The binder covers a largely helical surface of a DUF4248 domain-containing protein from Cyclobacteriaceae, where aromatic and aliphatic side chains lie among lysines, arginines and short loops. It is an antibody Fv, and each mutant below is made from, and compared with, the baseline, meaning the best design so far. All structures and binding outcomes are computed, and none has been tested by experiment.

Target: MAKRERSVIYAKDIMKITGRSKTYAYGLLKKIKAFFSKDNHQLVTIDEYARFHGIPVEKVMEYL

Starting binder: VH: QVQLVQSGAEVKKPGASVKVSCKASGYTFDDYKINWVRQAPGQGLEWMGEINPQFGYSYYDEKFQGRVTMTRDTSISTAYMELSRLRSDDTAVYYCARSDFGSGGSLPYWGQGTTVTVSS VL: DIQMTQSPSFLSASVGDRVTITCRASQSISNFLAWYQQKPEKAPKRLIYKASSLQSGVPSRFSGSGSGTEFTLTISSLQPEDFATYYCQQLYNLPHTFGQGTKLEIK

The predicted pose of the binder on its target:
Amino acid sequence: MAKRERSVIYAKDIMKITGRSKTYAYGLLKKIKAFFSKDNHQLVTIDEYARFHGIPVEKVMEYL
Amino acid sequence: QVQLVQSGAEVKKPGASVKVSCKASGYTFDDYKINWVRQAPGQGLEWMGEINPQFGYSYYDEKFQGRVTMTRDTSISTAYMELSRLRSDDTAVYYCARSDFGSGGSLPYWGQGTTVTVSS
Amino acid sequence: DIQMTQSPSFLSASVGDRVTITCRASQSISNFLAWYQQKPEKAPKRLIYKASSLQSGVPSRFSGSGSGTEFTLTISSLQPEDFATYYCQQLYNLPHTFGQGTKLEIK
């Protein structure tokens, strides 16, 4: 697979992508972590965000 | 309470198209993916595709690529599945189902099904 | 595409029996597997998600196990209402394929 310049998605990125609140964004990160059986301290990757939503990574990258 | 209500039964001739609707209620429509699953008489479940209503992105199983279109209207919380160039082996019950979070994307909520019969 | 193969395709059993249904994936799917029950002319009902987590409201006689490529659904003491068709579904990769089903009938 080709290497990405950016591998992690943060609450601020989710706010930019969705236009929704910080509270929504943190809540979504918790849901994605649960989906992939991750602990709270672990980070969410762009690949995981895209897979969770069923969309191409390329579309997520358009907002970042 | 989550509810998915589908449009009524359809009878079609080969070569026609059918568009099945799935009206969602009891949750924030944009936040959850909608899947379409069909079942031919006496047969198993066949996954057709999914749509993410937030992004308007759809993914289709390859066997339906070019014949199926999955869309939504977020203003009325409704998903649609349109299947074109119908054949007799497209006779089936068509279900919509909502995924959930924290379960790996599996399907806890299903519509009642829409029977589509394709006969000459 | 990931192929899901259930065994057996057909199972005859008596009330009170312990029943085990197997689902095999053509490649590793980690724990991204769900089990559904379907009765005639009804929509499927989710029983198990993430291989082993019991859906709220589903009786505790149902259990799921497995990881990777082989998964089982177990009914510890079969009840009359458990006669149905059972499906597994993988959710690891798109398309999210179903197994072909296991019809469980009364003996």

Binder residues carry H: for the heavy chain or L: for the light, and target residues have no prefix. Numbering is sequential along each chain.

## Mutant 1: CDR-L1

This mutant has glycine in place of L:Phe32, whose ring rests against the target's Phe35. The replacement is predicted to impair binding. No reliable bound structure emerges, plausibly because glycine has nothing to replace the aromatic contact. The starting binder remains the baseline.

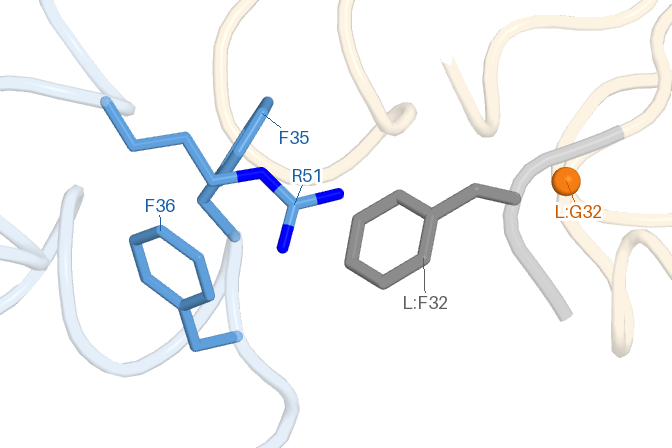
Glycine in place of L:Phe32 near Phe35, Phe36 and Arg51, with the old side chain gray, the new residue orange and the target's residues blue. Dashes in these pictures mark polar contacts in a single prediction; the description keeps to bonds found in a majority of the models.

## Mutant 2: CDR-H2 and H3

Alanine goes in place of H:Tyr57, which lies against Ile55 and Pro56, and phenylalanine in place of H:Gly105, which grazes Phe35. In predicted binding, the result is inferior to the baseline. Its placement is uncertain, and either lost packing or added bulk could be responsible.

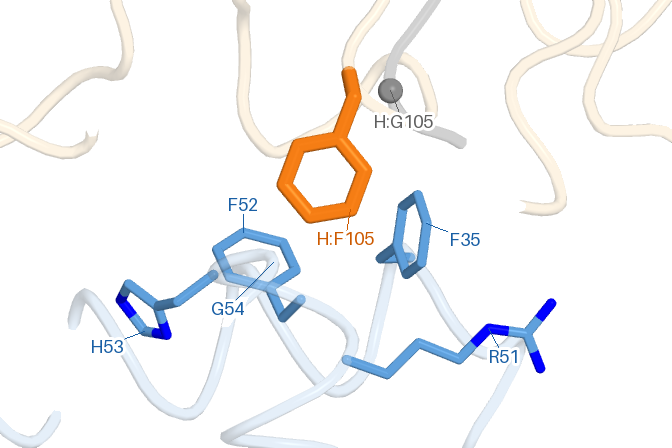
Phenylalanine in place of H:Gly105, with Phe35, Arg51 and Phe52.

## Mutant 3: CDR-H1 and H3

Here glutamate stands in place of H:Asp30, serine in place of H:Phe101 and arginine in place of H:Gly105. H:Phe101 presses on Lys31 and Phe52, while H:Asp30 skims Arg20 and H:Gly105 skims Phe35. Edited this way, the binder is expected to bind less strongly. Without a dependable complex, the three effects cannot be separated.

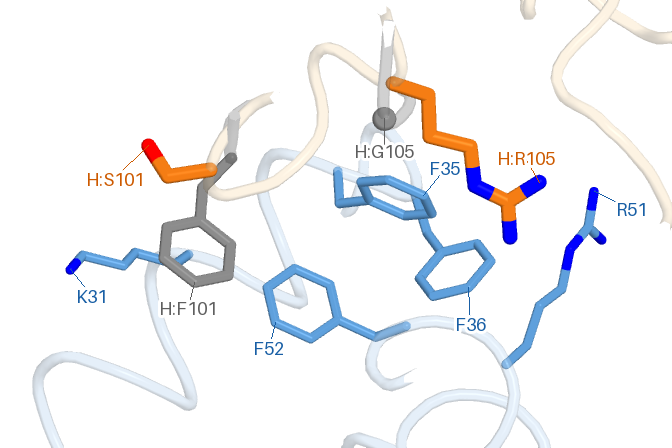
Arginine in place of H:Gly105 and serine in place of H:Phe101, overlaid on the earlier pose beside Lys31, Phe35 and Phe52.

## Mutant 4: CDR-H2

Phenylalanine in place of H:Tyr57 removes only the hydroxyl from the ring covering Ile55 and Pro56. For predicted binding, this is a step backward. No convincing pose results. The hydroxyl seems to matter, though the tyrosine's contacts do not show why.

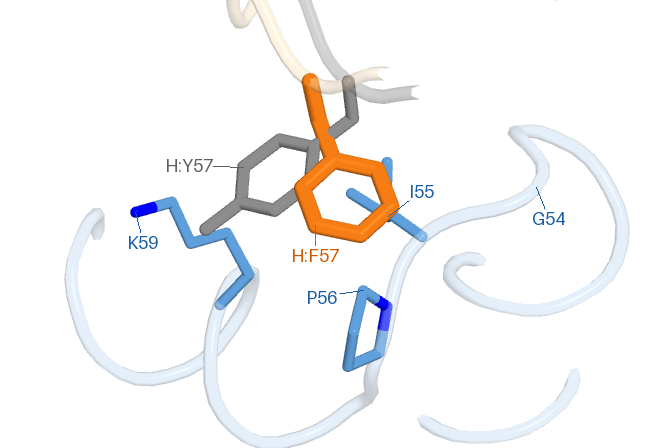
Phenylalanine in place of H:Tyr57, with Ile55, Pro56 and Lys59.

## Mutant 5: CDR-H1 and L1

This mutant carries glycine in place of H:Asp30, at the edge of Arg20, and histidine in place of L:Phe32, the partner of Phe35. The pair is predicted to impair binding. The bound arrangement is unresolved, but a smaller, more polar ring may suit Phe35 poorly.

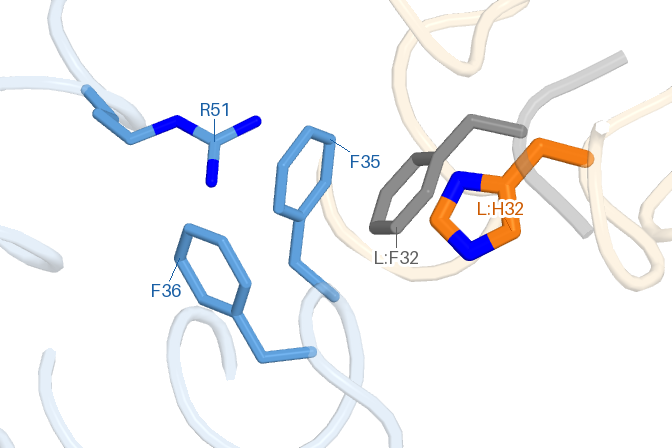
Histidine in place of L:Phe32, with Phe35, Phe36 and Arg51.

## Mutant 6: CDR-H3 and L3

Leucine goes in place of H:Phe101, asparagine in place of L:Tyr92 and tyrosine in place of L:Leu94. Beforehand, H:Phe101 meets Lys31 and Phe52, L:Tyr92 hydrogen-bonds to Arg51 through its backbone, and L:Leu94 has no lasting contact. In modelled binding, the mutant is far superior and becomes the baseline.

H:Leu101 keeps both partners, L:Asn92 lightly touches Arg51, and L:Tyr94 just reaches Gly54. L:Phe32 now also leans on Arg51. The loops may settle better around that arginine, but no single replacement can take the credit.

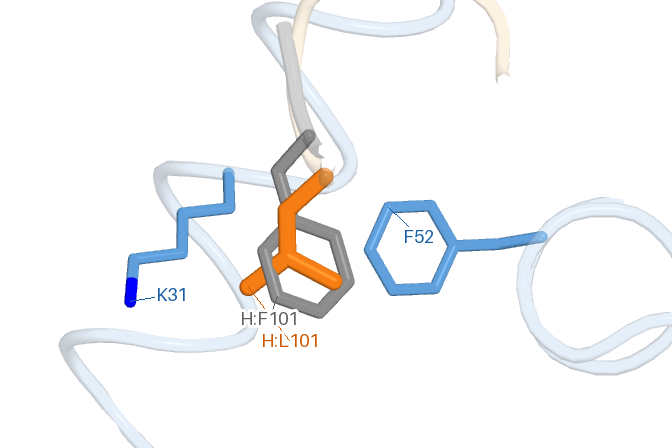
Leucine in place of H:Phe101, with Lys31 and Phe52.

## Mutant 7: The three heavy-chain loops

Glutamate stands in place of H:Lys33, which hydrogen-bonds to the Phe52 backbone and lies along His53. With it come asparagine in place of H:Glu50 and methionine in place of H:Gly105, which brush Gly54 and Phe35 respectively. So edited, the binder is expected to bind much less strongly. It has no trustworthy pose. One likely cost is that glutamate cannot donate lysine's hydrogen bond to a backbone carbonyl.

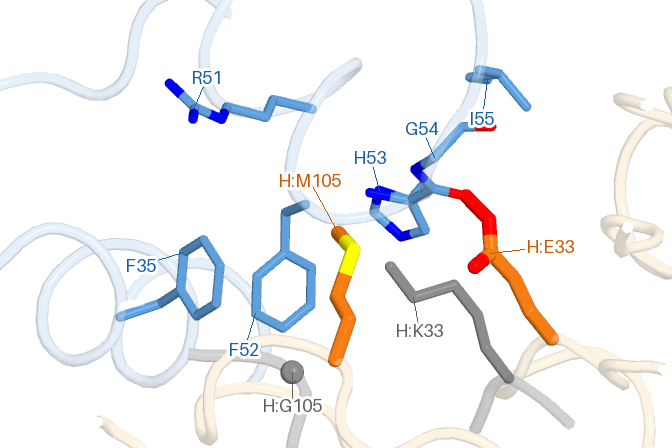
Glutamate in place of H:Lys33 and methionine in place of H:Gly105, with Phe35, Phe52 and His53.

## Mutant 8: CDR-H1 and L3

Glutamate in place of H:Thr28 and leucine in place of L:Asn92 alter glancing contacts with Arg20 and Arg51 respectively. In computed binding, this is a step back from the baseline. H:Glu28 finds no steady partner, while the L:Leu92 backbone hydrogen-bonds to Arg51. These contacts do not readily explain the decline.

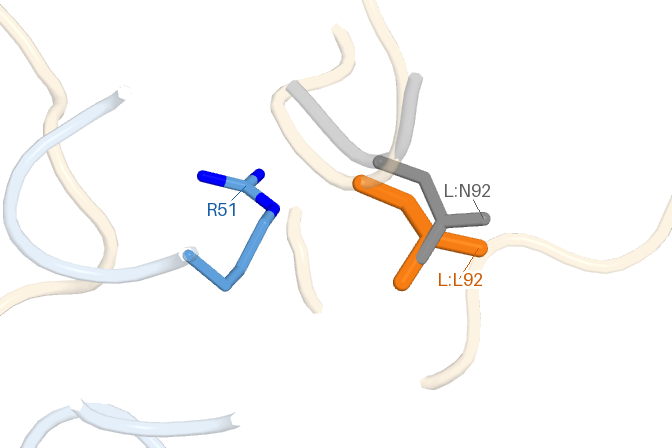
Leucine in place of L:Asn92, with Arg51.

## Mutant 9: CDR-H2

Aspartate goes in place of H:Gly56, which makes no sustained contact with the target. The replacement is predicted to improve binding and joins the baseline. The aspartate has no regular partner either, but neighbouring H:Tyr57 gains contact with Lys59. The benefit may be indirect, through a less flexible loop or a charge that complements this basic surface.

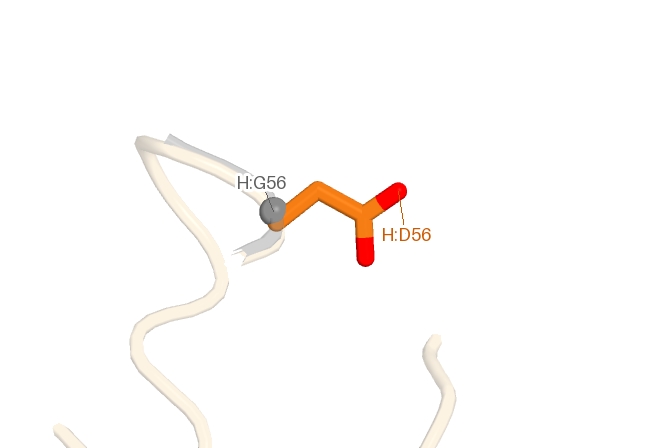
Aspartate in place of H:Gly56, with no target residue near enough to draw.

## Mutant 10: CDR-H2 and H3

Asparagine stands in place of H:Tyr59, which rests on Gly54, and glycine in place of H:Leu101, which meets Lys31 and Phe52. The pair makes the binder superior in predicted binding, and both are carried forward.

H:Asn59 hydrogen-bonds to the Gly54 backbone, H:Gly101 only skims Phe35 and Phe52, and H:Tyr32 gains a hydrogen bond to Lys31. H:Tyr57 leaves Lys59, and H:Gly102 loses a backbone hydrogen bond with Phe35. The new polar contacts apparently outweigh the losses, though neither replacement is tested alone.

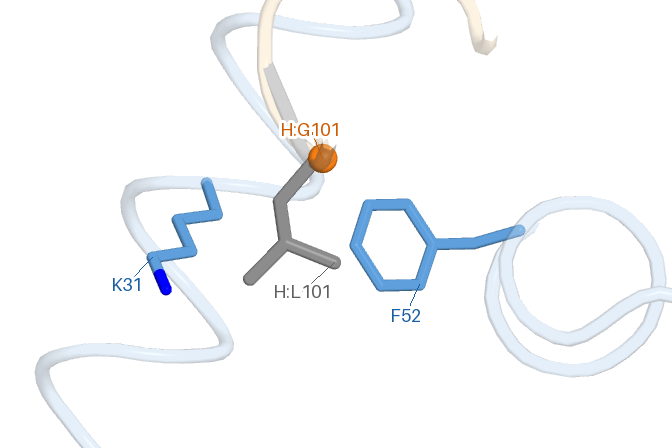
Glycine in place of H:Leu101, with Lys31 and Phe52.

## Mutant 11: CDR-H2 and H3

This mutant has lysine in place of H:Gln54, methionine in place of H:Phe55 and serine in place of H:Gly102. H:Phe55 nestles among Ile17, His53, Ile55, Lys59 and Tyr63. H:Gln54 grazes Thr18 and Tyr24, and H:Gly102 grazes Lys31, Ala34 and Phe35. With these replacements, the binder is expected to bind far less strongly.

H:Lys54 hydrogen-bonds to Tyr24 but brings positive charge near Arg20, H:Met55 holds only Ile55 and Tyr63, and H:Ser102 changes little. H:Tyr57 regains Lys59, but H:Asp31 loses its salt bridge with Arg20 and H:Tyr32 its bond to Lys31. Repulsion and thinner packing may both contribute.

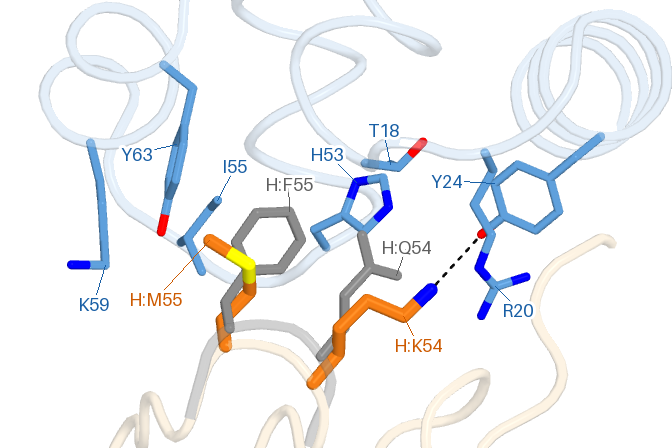
Methionine in place of H:Phe55 and lysine in place of H:Gln54, with Arg20, Tyr24, Ile55 and Tyr63.

## Mutant 12: CDR-L3

Tyrosine goes in place of L:Leu91, tryptophan in place of L:Asn92 and asparagine in place of L:Tyr94. In the current baseline, L:Asn92 and the L:Leu91 backbone hydrogen-bond to Arg51, while L:Tyr94 brushes Gly54. For modelled binding, this is a large step backward.

L:Tyr91 meets Phe35, L:Trp92 lies against Arg51 and bonds to it through the binder's backbone, and L:Asn94 has no stable contact. L:Asn93 gains a hydrogen bond to Arg51, but L:Phe32 leaves that arginine and H:Lys33 loses its bond to Phe52. The larger rings may displace more useful contacts.

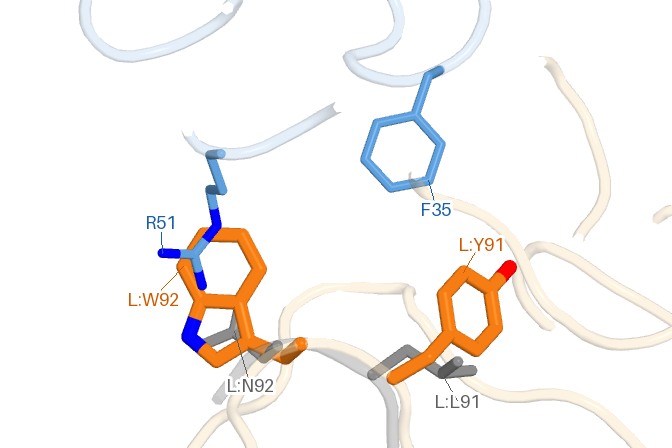
Tryptophan in place of L:Asn92 and tyrosine in place of L:Leu91, with Phe35 and Arg51.

## Mutant 13: CDR-H3

Leucine stands in place of H:Gly104, which only just reaches Phe35. The replacement is predicted to impair binding. The leucine fits against Phe35, Phe36 and Arg51, but H:Phe55 loses Lys59 and L:Lys50 loses a hydrogen bond to Ser37. Extra packing here seems to shift the binder at a cost elsewhere.

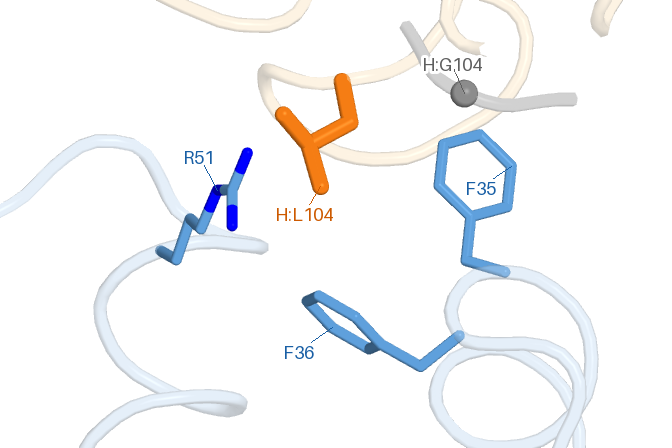
Leucine in place of H:Gly104 near Phe35, Phe36 and Arg51, with the old binder overlaid on the new pose.

## Mutant 14: CDR-H2

Threonine goes in place of H:Phe55, the ring surrounded by Ile17, His53, Ile55, Lys59 and Tyr63. In predicted binding, the mutant is far inferior to the baseline. Threonine retains only Ile55, although H:Tyr57 picks up Lys59. A short, polar side chain probably leaves this largely hydrophobic patch poorly covered.

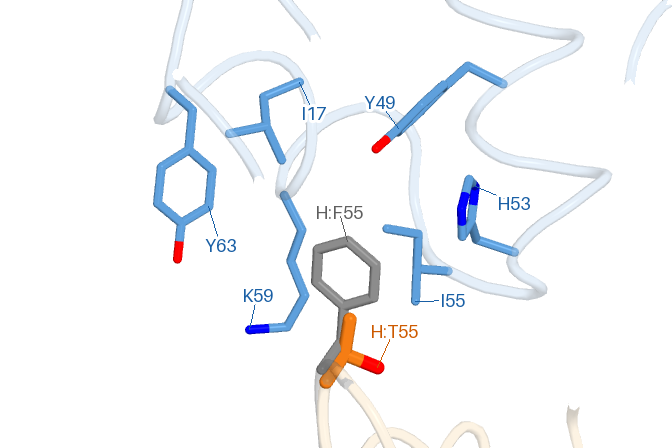
Threonine in place of H:Phe55, with Ile17, His53, Ile55, Lys59 and Tyr63.

## Mutant 15: CDR-H1

Phenylalanine stands in place of H:Lys33, which bonds to the Phe52 backbone and rests on His53. With this replacement, the binder is expected to bind less strongly. The ring covers His53 and Gly54, and H:Ser103 gains a backbone hydrogen bond with Phe52. However, H:Tyr32 loses its bond to Lys31, and L:Lys50 its bonds to Ala34 and Ser37. Packing apparently cannot substitute for the lysine's hydrogen bond.

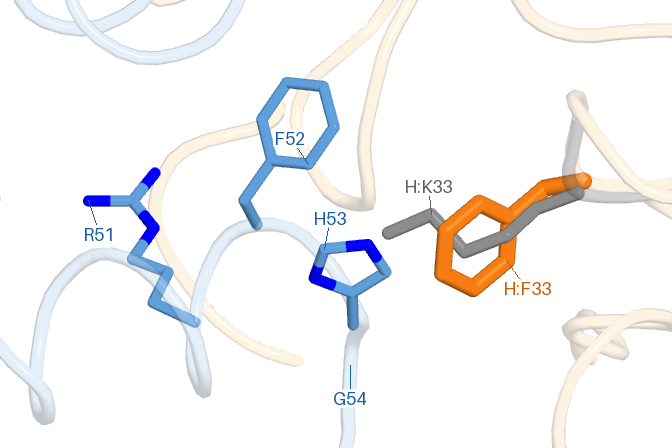
Phenylalanine in place of H:Lys33, with Phe52, His53 and Gly54.

## Mutant 16: CDR-H1 and H3

Aspartate goes in place of H:Tyr32, which hydrogen-bonds to Lys31, and lysine in place of H:Gly105, at the edge of Phe35. In computed binding, the pair is a step backward. H:Lys105 lies along Phe35 and Phe52 and bonds to the Arg51 backbone, while H:Asp32 has no steady partner. Despite its complementary charge, aspartate may be too short to reach Lys31.

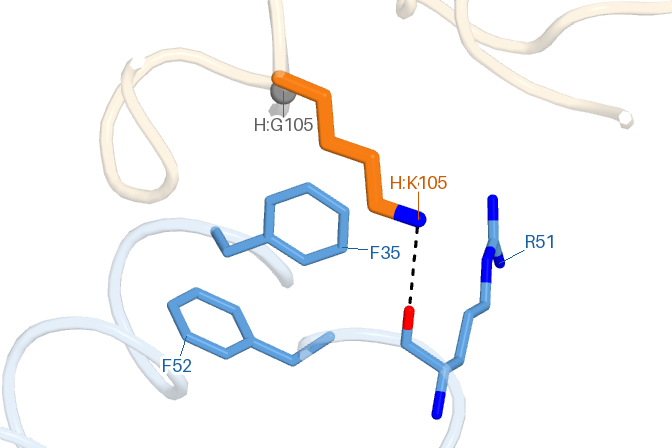
Lysine in place of H:Gly105, with Phe35, Arg51 and Phe52.

## Mutant 17: CDR-H2, H3 and L1

This mutant carries arginine in place of H:Tyr57, leucine in place of H:Gly101 and tyrosine in place of L:Phe32. H:Tyr57 covers Ile55 and Pro56, H:Gly101 skims Phe35 and Phe52, and L:Phe32 sits against Phe35, Phe36 and Arg51. The combination is predicted to impair binding severely. No reliable complex is obtained. Mutants 1 and 4 suggest that both aromatic positions are sensitive, but the cause is not isolated.

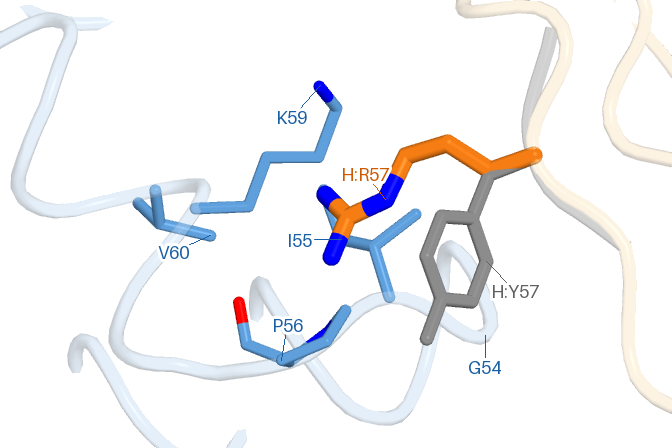
Arginine in place of H:Tyr57, overlaid on the earlier pose beside Ile55, Pro56 and Lys59.

## What the target asks of a binder

Mutant 10 is the best design overall, with predicted binding far better than the start's and a confidently modelled interface. It carries H:Asp56, H:Asn59, H:Gly101, L:Asn92 and L:Tyr94.

Final binder: VH: QVQLVQSGAEVKKPGASVKVSCKASGYTFDDYKINWVRQAPGQGLEWMGEINPQFDYSNYDEKFQGRVTMTRDTSISTAYMELSRLRSDDTAVYYCARSDGGSGGSLPYWGQGTTVTVSS VL: DIQMTQSPSFLSASVGDRVTITCRASQSISNFLAWYQQKPEKAPKRLIYKASSLQSGVPSRFSGSGSGTEFTLTISSLQPEDFATYYCQQLNNYPHTFGQGTKLEIK

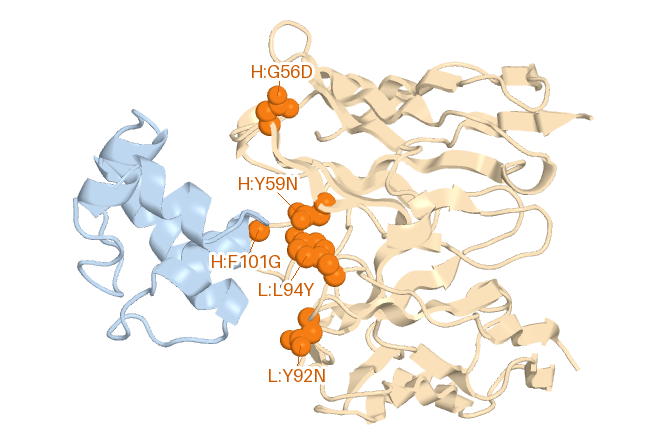
The whole final complex, with the target pale blue, the binder pale orange and side chains that differ from the start as orange spheres.

The predictions favor three aromatic anchors: H:Phe55 in the patch around Ile17, Ile55 and Tyr63; H:Tyr57, hydroxyl included, over Ile55 and Pro56; and L:Phe32 against Phe35, Phe36 and Arg51.

Around them, they favor hydrogen-bond donors facing the target's backbone: H:Lys33 at Phe52, H:Asn52 at His53, H:Asn59 at Gly54, and L:Lys50 at Ala34 and Phe35. The target's basic side chains take acidic or polar partners, with H:Asp31 at Arg20, H:Tyr32 at Lys31, and L:Asn92 and the L:Leu91 backbone at Arg51. H:Asp56 is favored even without a steady contact.

The predictions disfavor shrinking the anchors, replacing H:Lys33 or adding bulk at H:Gly104. Combined replacements also argue, less directly, against positive charge near Arg20 and large side chains in place of H:Gly105 or L:Asn92. On this surface, a new contact is worth little if it dislodges those already in place.